Side-chain recognition between a minibinder and a Bacillota flavoprotein

The surface that the binder covers on this Bacillota flavoprotein combines the face of a helix, several strands and their adjoining loops. It presents aromatic and aliphatic side chains alongside glycines and polar or acidic groups. The binder is a helical protein of 72 residues. All structures and binding effects described here are computed, and only experiments could confirm them.

Target sequence: METNSFRKFLESYLEAWSNSSLTDMKKMISKDYSAREISSGEIADFGYEESIAGWEQGFNVAREKENKWDLNEVSIVPLRENEVMAILSATLVTGGQNLENVSLFFQTFQRQEDEGWTLIRSYIETGVPGENINKIQFNKRV

Starting binder sequence: PEKEFIEFMKKLREIAKEFLRKKGIKDLKDFTNEDLRELYRLARRKGLKMGGFGFMIIFVVVDNILEEEAAQ

Predicted complex (target, then binder):
């Protein structure tokens, strides 16, 4: 990993998520944020305000009793000098159960002039069977 | 914010209860991934906006409904 500062940032980002802290999460999302999400074959393109609303919905549900985030780092991909993509899987466990489905987040973070980081783009695949995440191959020779 | 979330959850719960009733689903173990996708699409057609957490939210709502009905 070329950037120790990115690792510290990602830890804070995942902590904000795990704690369902909307206040902390909002600080980490660019006002220029844009995303594409695929849900049951439907495409949704949205920006900053829709993202905040989605985080608020998810965090409100997560703070109800017996709900806990199950977050996993799948991979980190340096894209260019000032941008890193984190591939993350996320699901919410309720009462110790889930449907073995995750959302797969391809999160692009951009380094700021002050060496901070912000989320600038996402591609999101929802409803992915959890077993399919175990089939991900990196460094496969073709 | 709070009022919008409450109205969202109320509508989603209404949609989910009717869905479960029509399908005859009384236990979470009988609620399949296909049911989840179908309910998600139904909620979207009825105007509910759900981001990357939509499936997770629906699963929690369905679990809550079924637990409440089993306790009655």
């Amino acid at each position: 990993m070329e950037t120790n500062s990115f690792r510290k940032f990602l830890e804070s980002y995942l902590e904000a998520w795990s704690n369902s802290s909307l206040t902390d999460m909002k600080k980490m999302i660019s006002k220029d944020y844009s995303a594409r999400e695929i849900s049951s074959g439907e495409i949704a393109d949205f920006g900053y305000e829709e993202s905040i609303a989605g985080w608020e919905q998810g965090f409100n549900v997560a703070r109800e009793k017996e709900n806990k985030w199950d977050l996993n780092e799948v991979s980190i991909v340096p894209l260019r000098e000032n941008e890193v993509m984190a591939i993350l899987s996320a699901t919410l466990v309720t009462g110790g159960q889930n449907l073995e489905n995750v959302s797969l987040f391809f999160q692009t973070f951009q380094r700021q002039e002050d060496e901070g980081w912000t989320l600038i783009r996402s591609y999101i695949e929802t409803g992915v069977p959890g077993e399919n995440i175990n089939k991900i191959q990196f460094n496969k020779r073709v | 914010p709070e009022k919008e979330f409450i109205e969202f959850m109320k509508k989603l719960r209404e949609i989910a209860k009717e869905f479960l009733r029509k399908k005859g689903i009384k236990d979470l173990k009988d609620f399949t991934n296909e049911d989840l996708r179908e309910l998600y699409r139904l909620a979207r057609r009825k105007g509910l906006k759900m981001g990357g957490f939509g499936f997770m939210i629906i699963f929690v709502v369905v679990d809550n409904i079924l637990e409440e009905e089993a306790a009655q």

The binder's first helix lies against target Q57, N60 and V61, while its second meets target S39, S40, L99 and N101. The following loop places binder F53 among target aromatic residues, and the third helix extends across target L92, T94 and T126. Each design is made from and compared with the baseline, the highest-ranked sequence up to that point, which is initially the starting binder.

The first design combines L28Y and R37L and is predicted to leave binding about the same. In a binder loop, L28 only grazes target Q97, whereas the larger tyrosine rests against it. In the second helix, arginine and leucine at position 37 both make only marginal contact with target S40. The added surface brings no evident gain in this pairing, and neither mutation is kept.

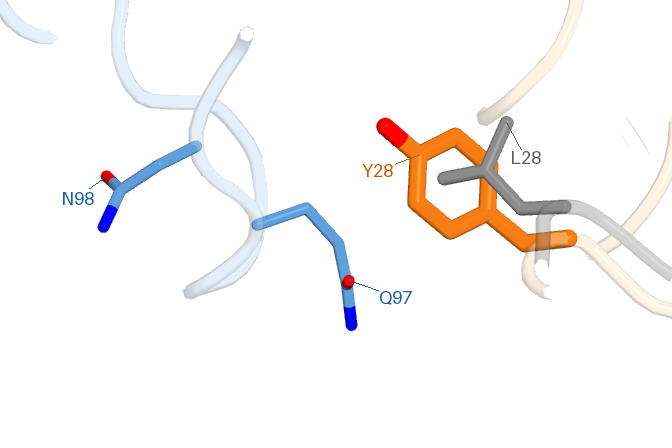
Binder mutation L28Y is shown near target Q97 and N98, with the old side chain in gray, the new one in orange and target residues in blue. In every panel, a dashed line is a polar contact in that particular model; the text counts only contacts that most of the models share.

Together, F8Y and F53M are predicted to diminish binding greatly. Tyrosine preserves the contact between the binder's first helix and target Q57. In the loop, F53 lies against target W17, G54, W55, G58, W69 and F105, but methionine reaches only W55, G58 and W69. Binder K49 also loses its backbone hydrogen bond to target Q57. Poorer filling of the aromatic pocket is a plausible cause, although this design cannot separate the mutations. The baseline stays.

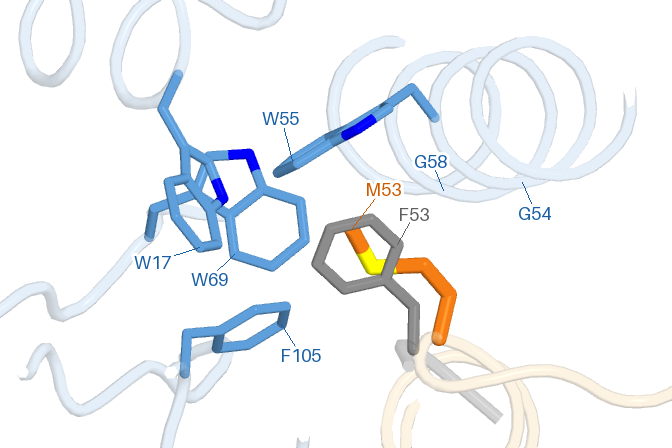
Binder mutation F53M is shown among target W17, G54, W55, G58, W69 and F105.

The pair N33S and R41M, both in the second helix, is predicted to be harmless. Serine, like asparagine, can donate or accept a hydrogen bond, and it maintains the link to target N101. Methionine at position 41 leans against target E42 instead of S40, while binder R37 takes up contact with S40. The contacts are rearranged without clear benefit, and the pair is not adopted.

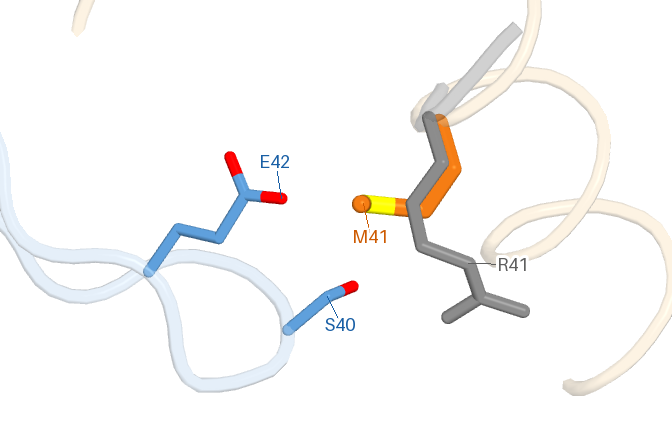
Binder mutation R41M appears beside target S40 and E42.

On its own, F53S is predicted to be very harmful. The small, polar serine merely brushes target G54, Q57 and G58, giving up the phenylalanine's contacts with target W17, W55, W69 and F105. Binder F5 also loses contact with target Q57. This single mutation isolates position 53 and suggests that the pocket needs a bulky, nonpolar occupant. Phenylalanine remains.

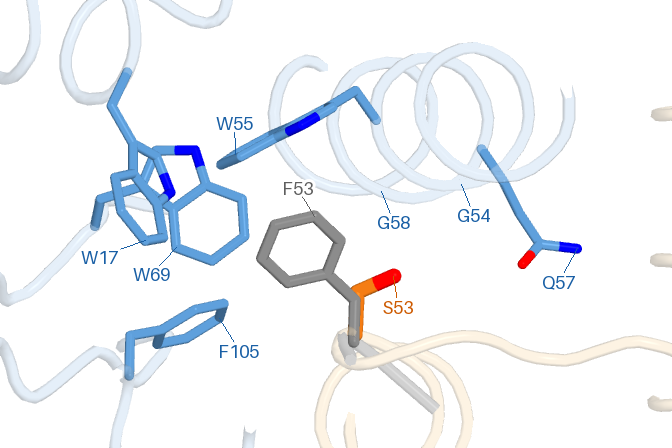
Binder mutation F53S is drawn with target residues including W17, W55, W69 and F105.

With R41N, predicted binding is essentially unchanged. Arginine lies against target S40, and the shorter asparagine forms a hydrogen bond to that residue, while binder F59 loses contact with target N98. A new hydrogen bond may be worth little when its partners could otherwise bond to water. The baseline keeps arginine.

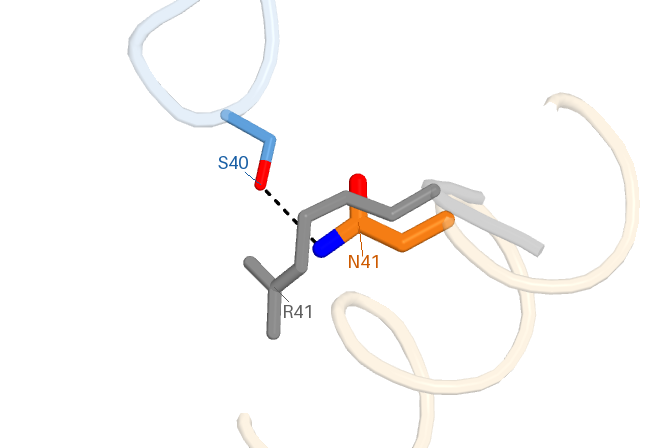
Binder mutation R41N is shown next to target S40.

A design carrying F8S and R44E is predicted to diminish binding sharply. In the first helix, serine loses the contact that F8 makes with target Q57. In the second, R44 just reaches target E42, whereas glutamate finds no lasting partner. Binder F5 and M9 also lose target V61, and binder N33 loses its hydrogen bond to target N101, although new contacts form with target Q97 and E64. Both a less well seated first helix and repulsion between glutamates could contribute. Neither mutation is kept.

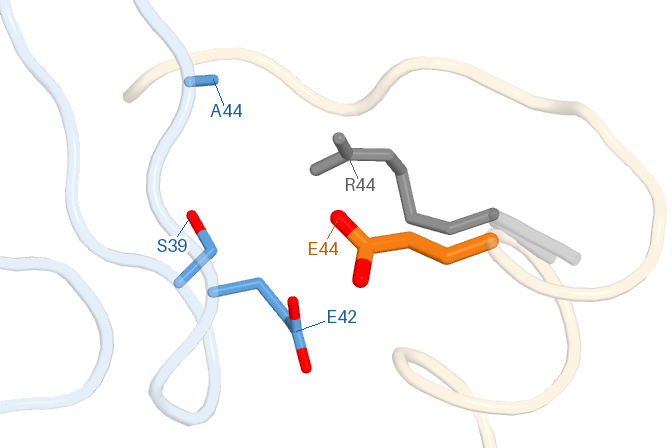
Binder mutation R44E appears with target S39, E42 and A44.

The loop mutation G51Y is predicted to boost binding greatly. Glycine has no side chain and only skims target E37 and Q57. Tyrosine settles against target F46, E50 and G54, spanning a strand and the neighboring helix. The gain probably comes from covering a patch that glycine leaves vacant, and replacing so flexible a residue may also steady the loop. This design becomes the baseline.

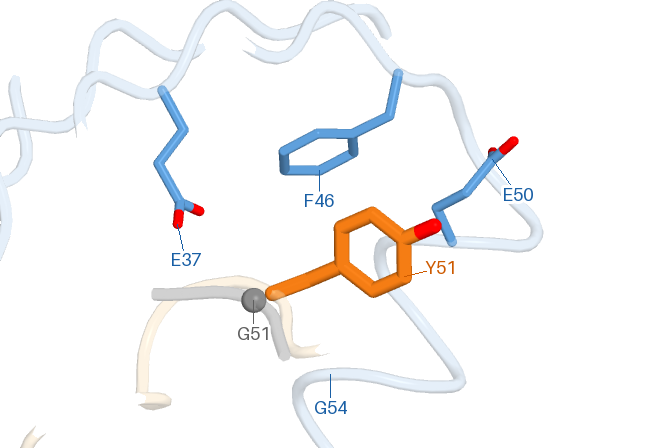
Binder mutation G51Y is shown with target E37, F46, E50 and G54.

Adding F55E and D63K in the third helix is predicted to be helpful. F55 rests against target T126 and G127, whereas glutamate forms hydrogen bonds with target S40 and T126 and with the backbone of S40. D63 scarcely reaches target T94, but the longer lysine lies along it and forms a salt bridge with target E66. Binder R37 and R41 also engage target S40, while some contacts disappear, including a salt bridge from binder E67 to target K65. Both new side chains appear to suit their polar surroundings, so neither can take sole credit. They join Y51 in the new baseline.

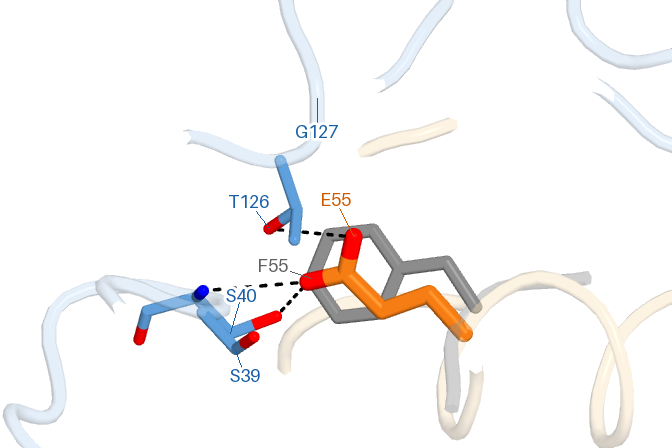
Binder mutation F55E is drawn beside target S39, S40, T126 and G127.

In the first helix, F5L is predicted to be harmless. Phenylalanine contacts target Q57, N60 and V61, while leucine keeps Q57 and N60 and exchanges V61 for E56. Binder I57 also gains contact with target G58. An aromatic ring seems unnecessary on this largely polar stretch of helix, but leucine offers no clear advantage and is not carried forward.

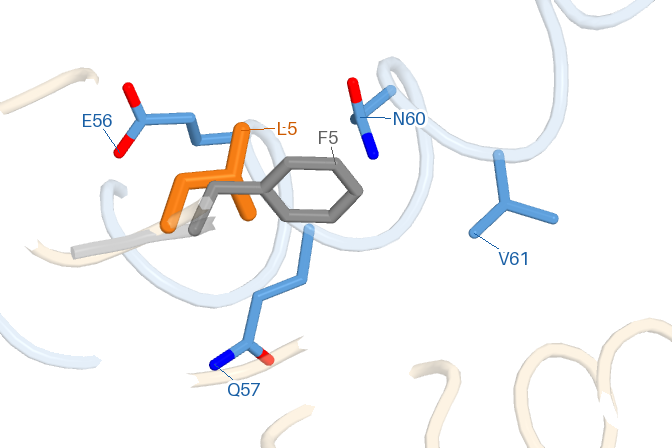
Binder mutation F5L appears alongside target E56, Q57, N60 and V61.

The combination of R44V and V60E is predicted to diminish binding. In this baseline R44 forms a salt bridge with target E42, which valine cannot replace. In the third helix, glutamate at position 60 retains the contacts with target V61 and T94 and adds a hydrogen bond to T94. Meanwhile, binder N33, L36 and F59 lose their respective contacts with target N101, L99 and T94. The missing salt bridge, the cost of partly burying a charge, or both may be responsible. The pair is set aside.

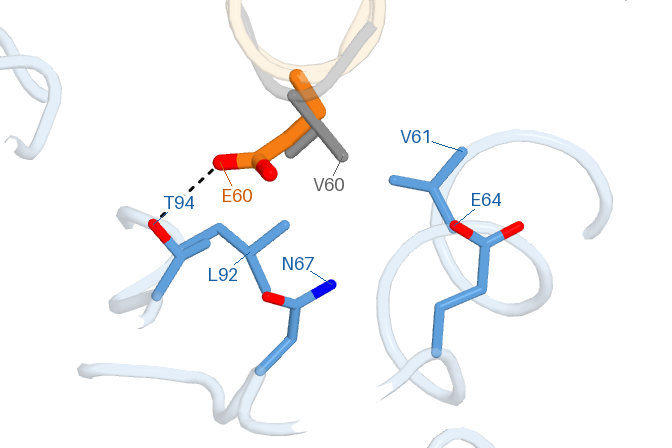
Binder mutation V60E is shown among target V61, E64, N67, L92 and T94.

The mutation F5H is predicted to have little effect on binding. Histidine maintains the first helix's contact with target N60 but lacks the phenylalanine's contacts with target Q57 and V61. Tolerance of a smaller, more polar ring suggests that those particular contacts contribute little. The baseline is unchanged.

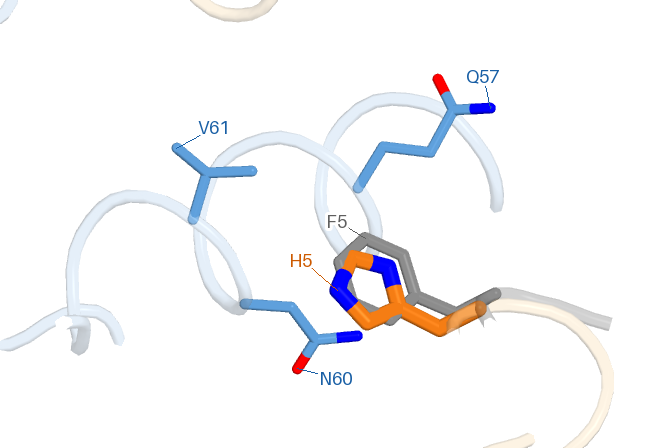
Binder mutation F5H is drawn with target Q57, N60 and V61.

Introduced alone, F53M is predicted to be harmful. Methionine still meets target W17, W55, G58 and W69, but misses G54 and F105. Binder M56 and I57 gain contacts with target W69 and G58, respectively, without making up the deficit. Nonpolar character alone therefore seems insufficient, and a broad, rigid ring probably fits the pocket better than a flexible chain. The penalty is smaller than for F8Y with F53M, but the baselines differ, so the gap cannot be assigned to F8Y. F53 stays.

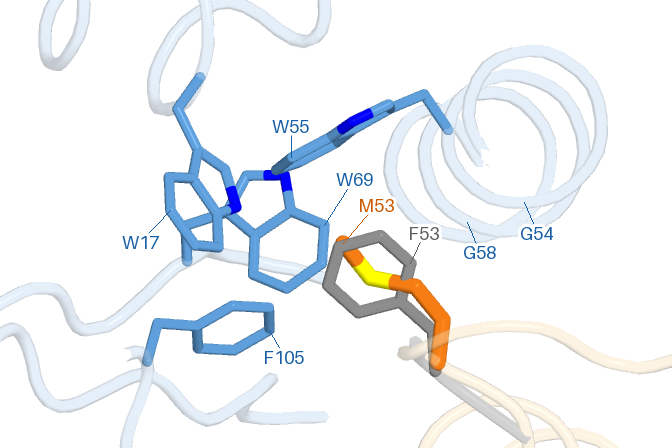
Binder mutation F53M appears with target W17, G54, W55, G58, W69 and F105.

For Y51P, the predicted effect is neutral. Proline preserves the tyrosine's contacts with target F46 and E50 and also meets target G54. The advantage over glycine thus appears to require neither an aromatic ring nor a hydroxyl group. Both residues cover the same patch and allow the backbone less freedom than glycine does, and either property could matter. The baseline retains tyrosine.

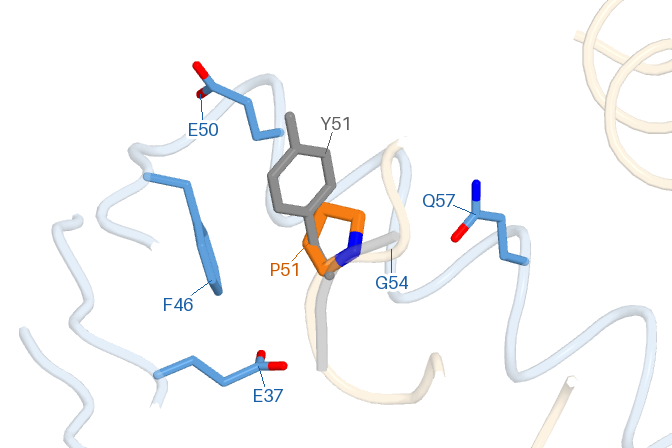
Binder mutation Y51P is shown near target E37, F46, E50, G54 and Q57.

In the third helix, F59Y is predicted to be harmless. Both rings lie against target T94, N98 and L99. The site apparently accommodates the extra hydroxyl group without giving it a new interaction, and the mutation is not taken forward.

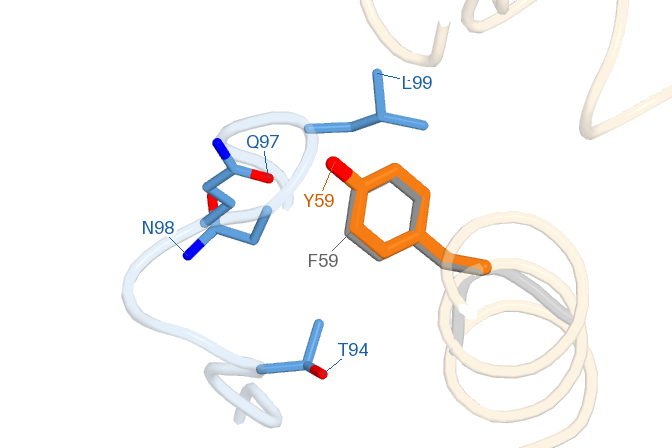
Binder mutation F59Y is drawn beside target T94, Q97, N98 and L99.

The second-helix mutation L36F is predicted to diminish binding severely. Leucine fits against target L99, whereas phenylalanine, despite its greater size, makes only glancing contact. Binder E55 also loses its hydrogen bonds to target S40 and T126 and bonds instead to the backbone of target G127. This suggests that the ring shifts the arrangement of the binder's helices, disturbing polar contacts beyond the mutated site. Leucine is retained.

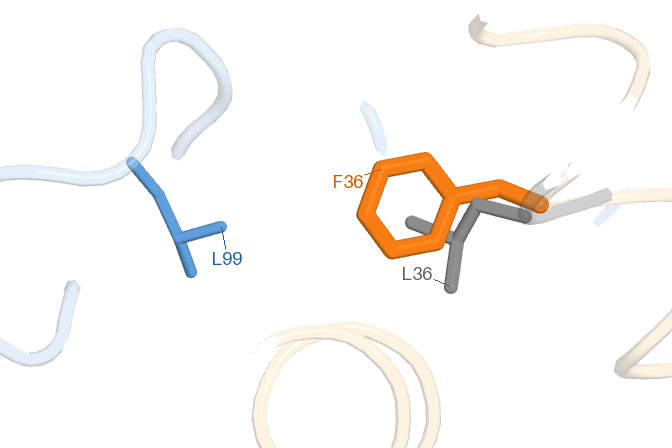
Binder mutation L36F appears next to target L99.

With F5T, binding is predicted to stay about level. Threonine keeps the contact with target N60, gives up Q57 and V61, and forms a hydrogen bond to target E56, which binder E2 now engages too. As with leucine and histidine, the contacts change while the outcome does not, pointing to a permissive position. The baseline stands.

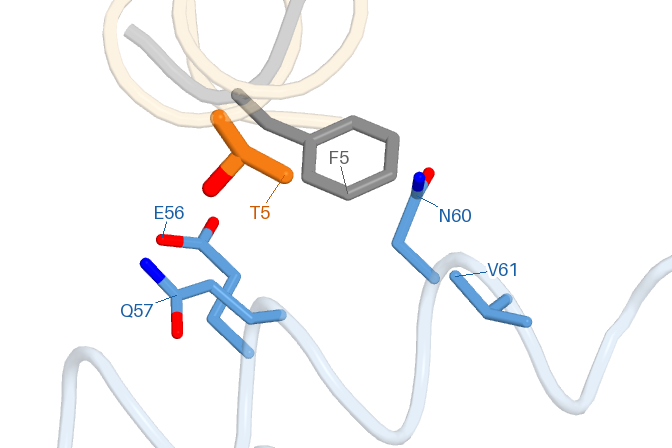
Binder mutation F5T is shown with target E56, Q57, N60 and V61.

The best design overall carries G51Y, F55E and D63K. Together they are predicted to boost binding greatly over the starting binder, and the interface is modelled with confidence.

Final binder sequence: PEKEFIEFMKKLREIAKEFLRKKGIKDLKDFTNEDLRELYRLARRKGLKMYGFGEMIIFVVVKNILEEEAAQ

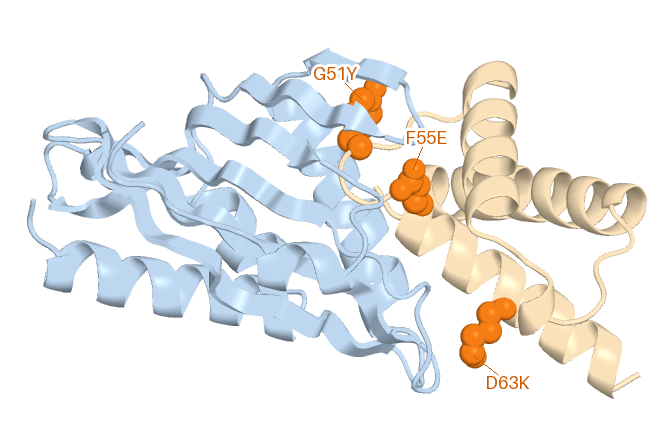
The whole final complex is shown with the target in pale blue, the binder in pale orange and the side chains that differ from the start as orange spheres.

The predictions favor a binder anchored by its loop, with phenylalanine at position 53 filling the pocket lined by target W17, W55, W69 and F105, and tyrosine or proline at position 51 covering target F46 and E50. They also favor leucine at binder position 36 against target L99. In the third helix, the preferred pairing is glutamate at 55, accepting hydrogen bonds from target S40 and T126, with lysine at 63 opposite target E66. Aromatic F8, positively charged R44 and nonpolar V60 are sensible to preserve in the binder, although the evidence for each comes only from paired mutations.

Binder position 5 accepts varied side chains, and positions 28, 33, 37, 41 and 59 tolerate the replacements examined. The predictions argue against glycine at 51, serine or methionine at 53, and the bulkier phenylalanine at 36, as well as the combinations F8S with R44E and R44V with V60E.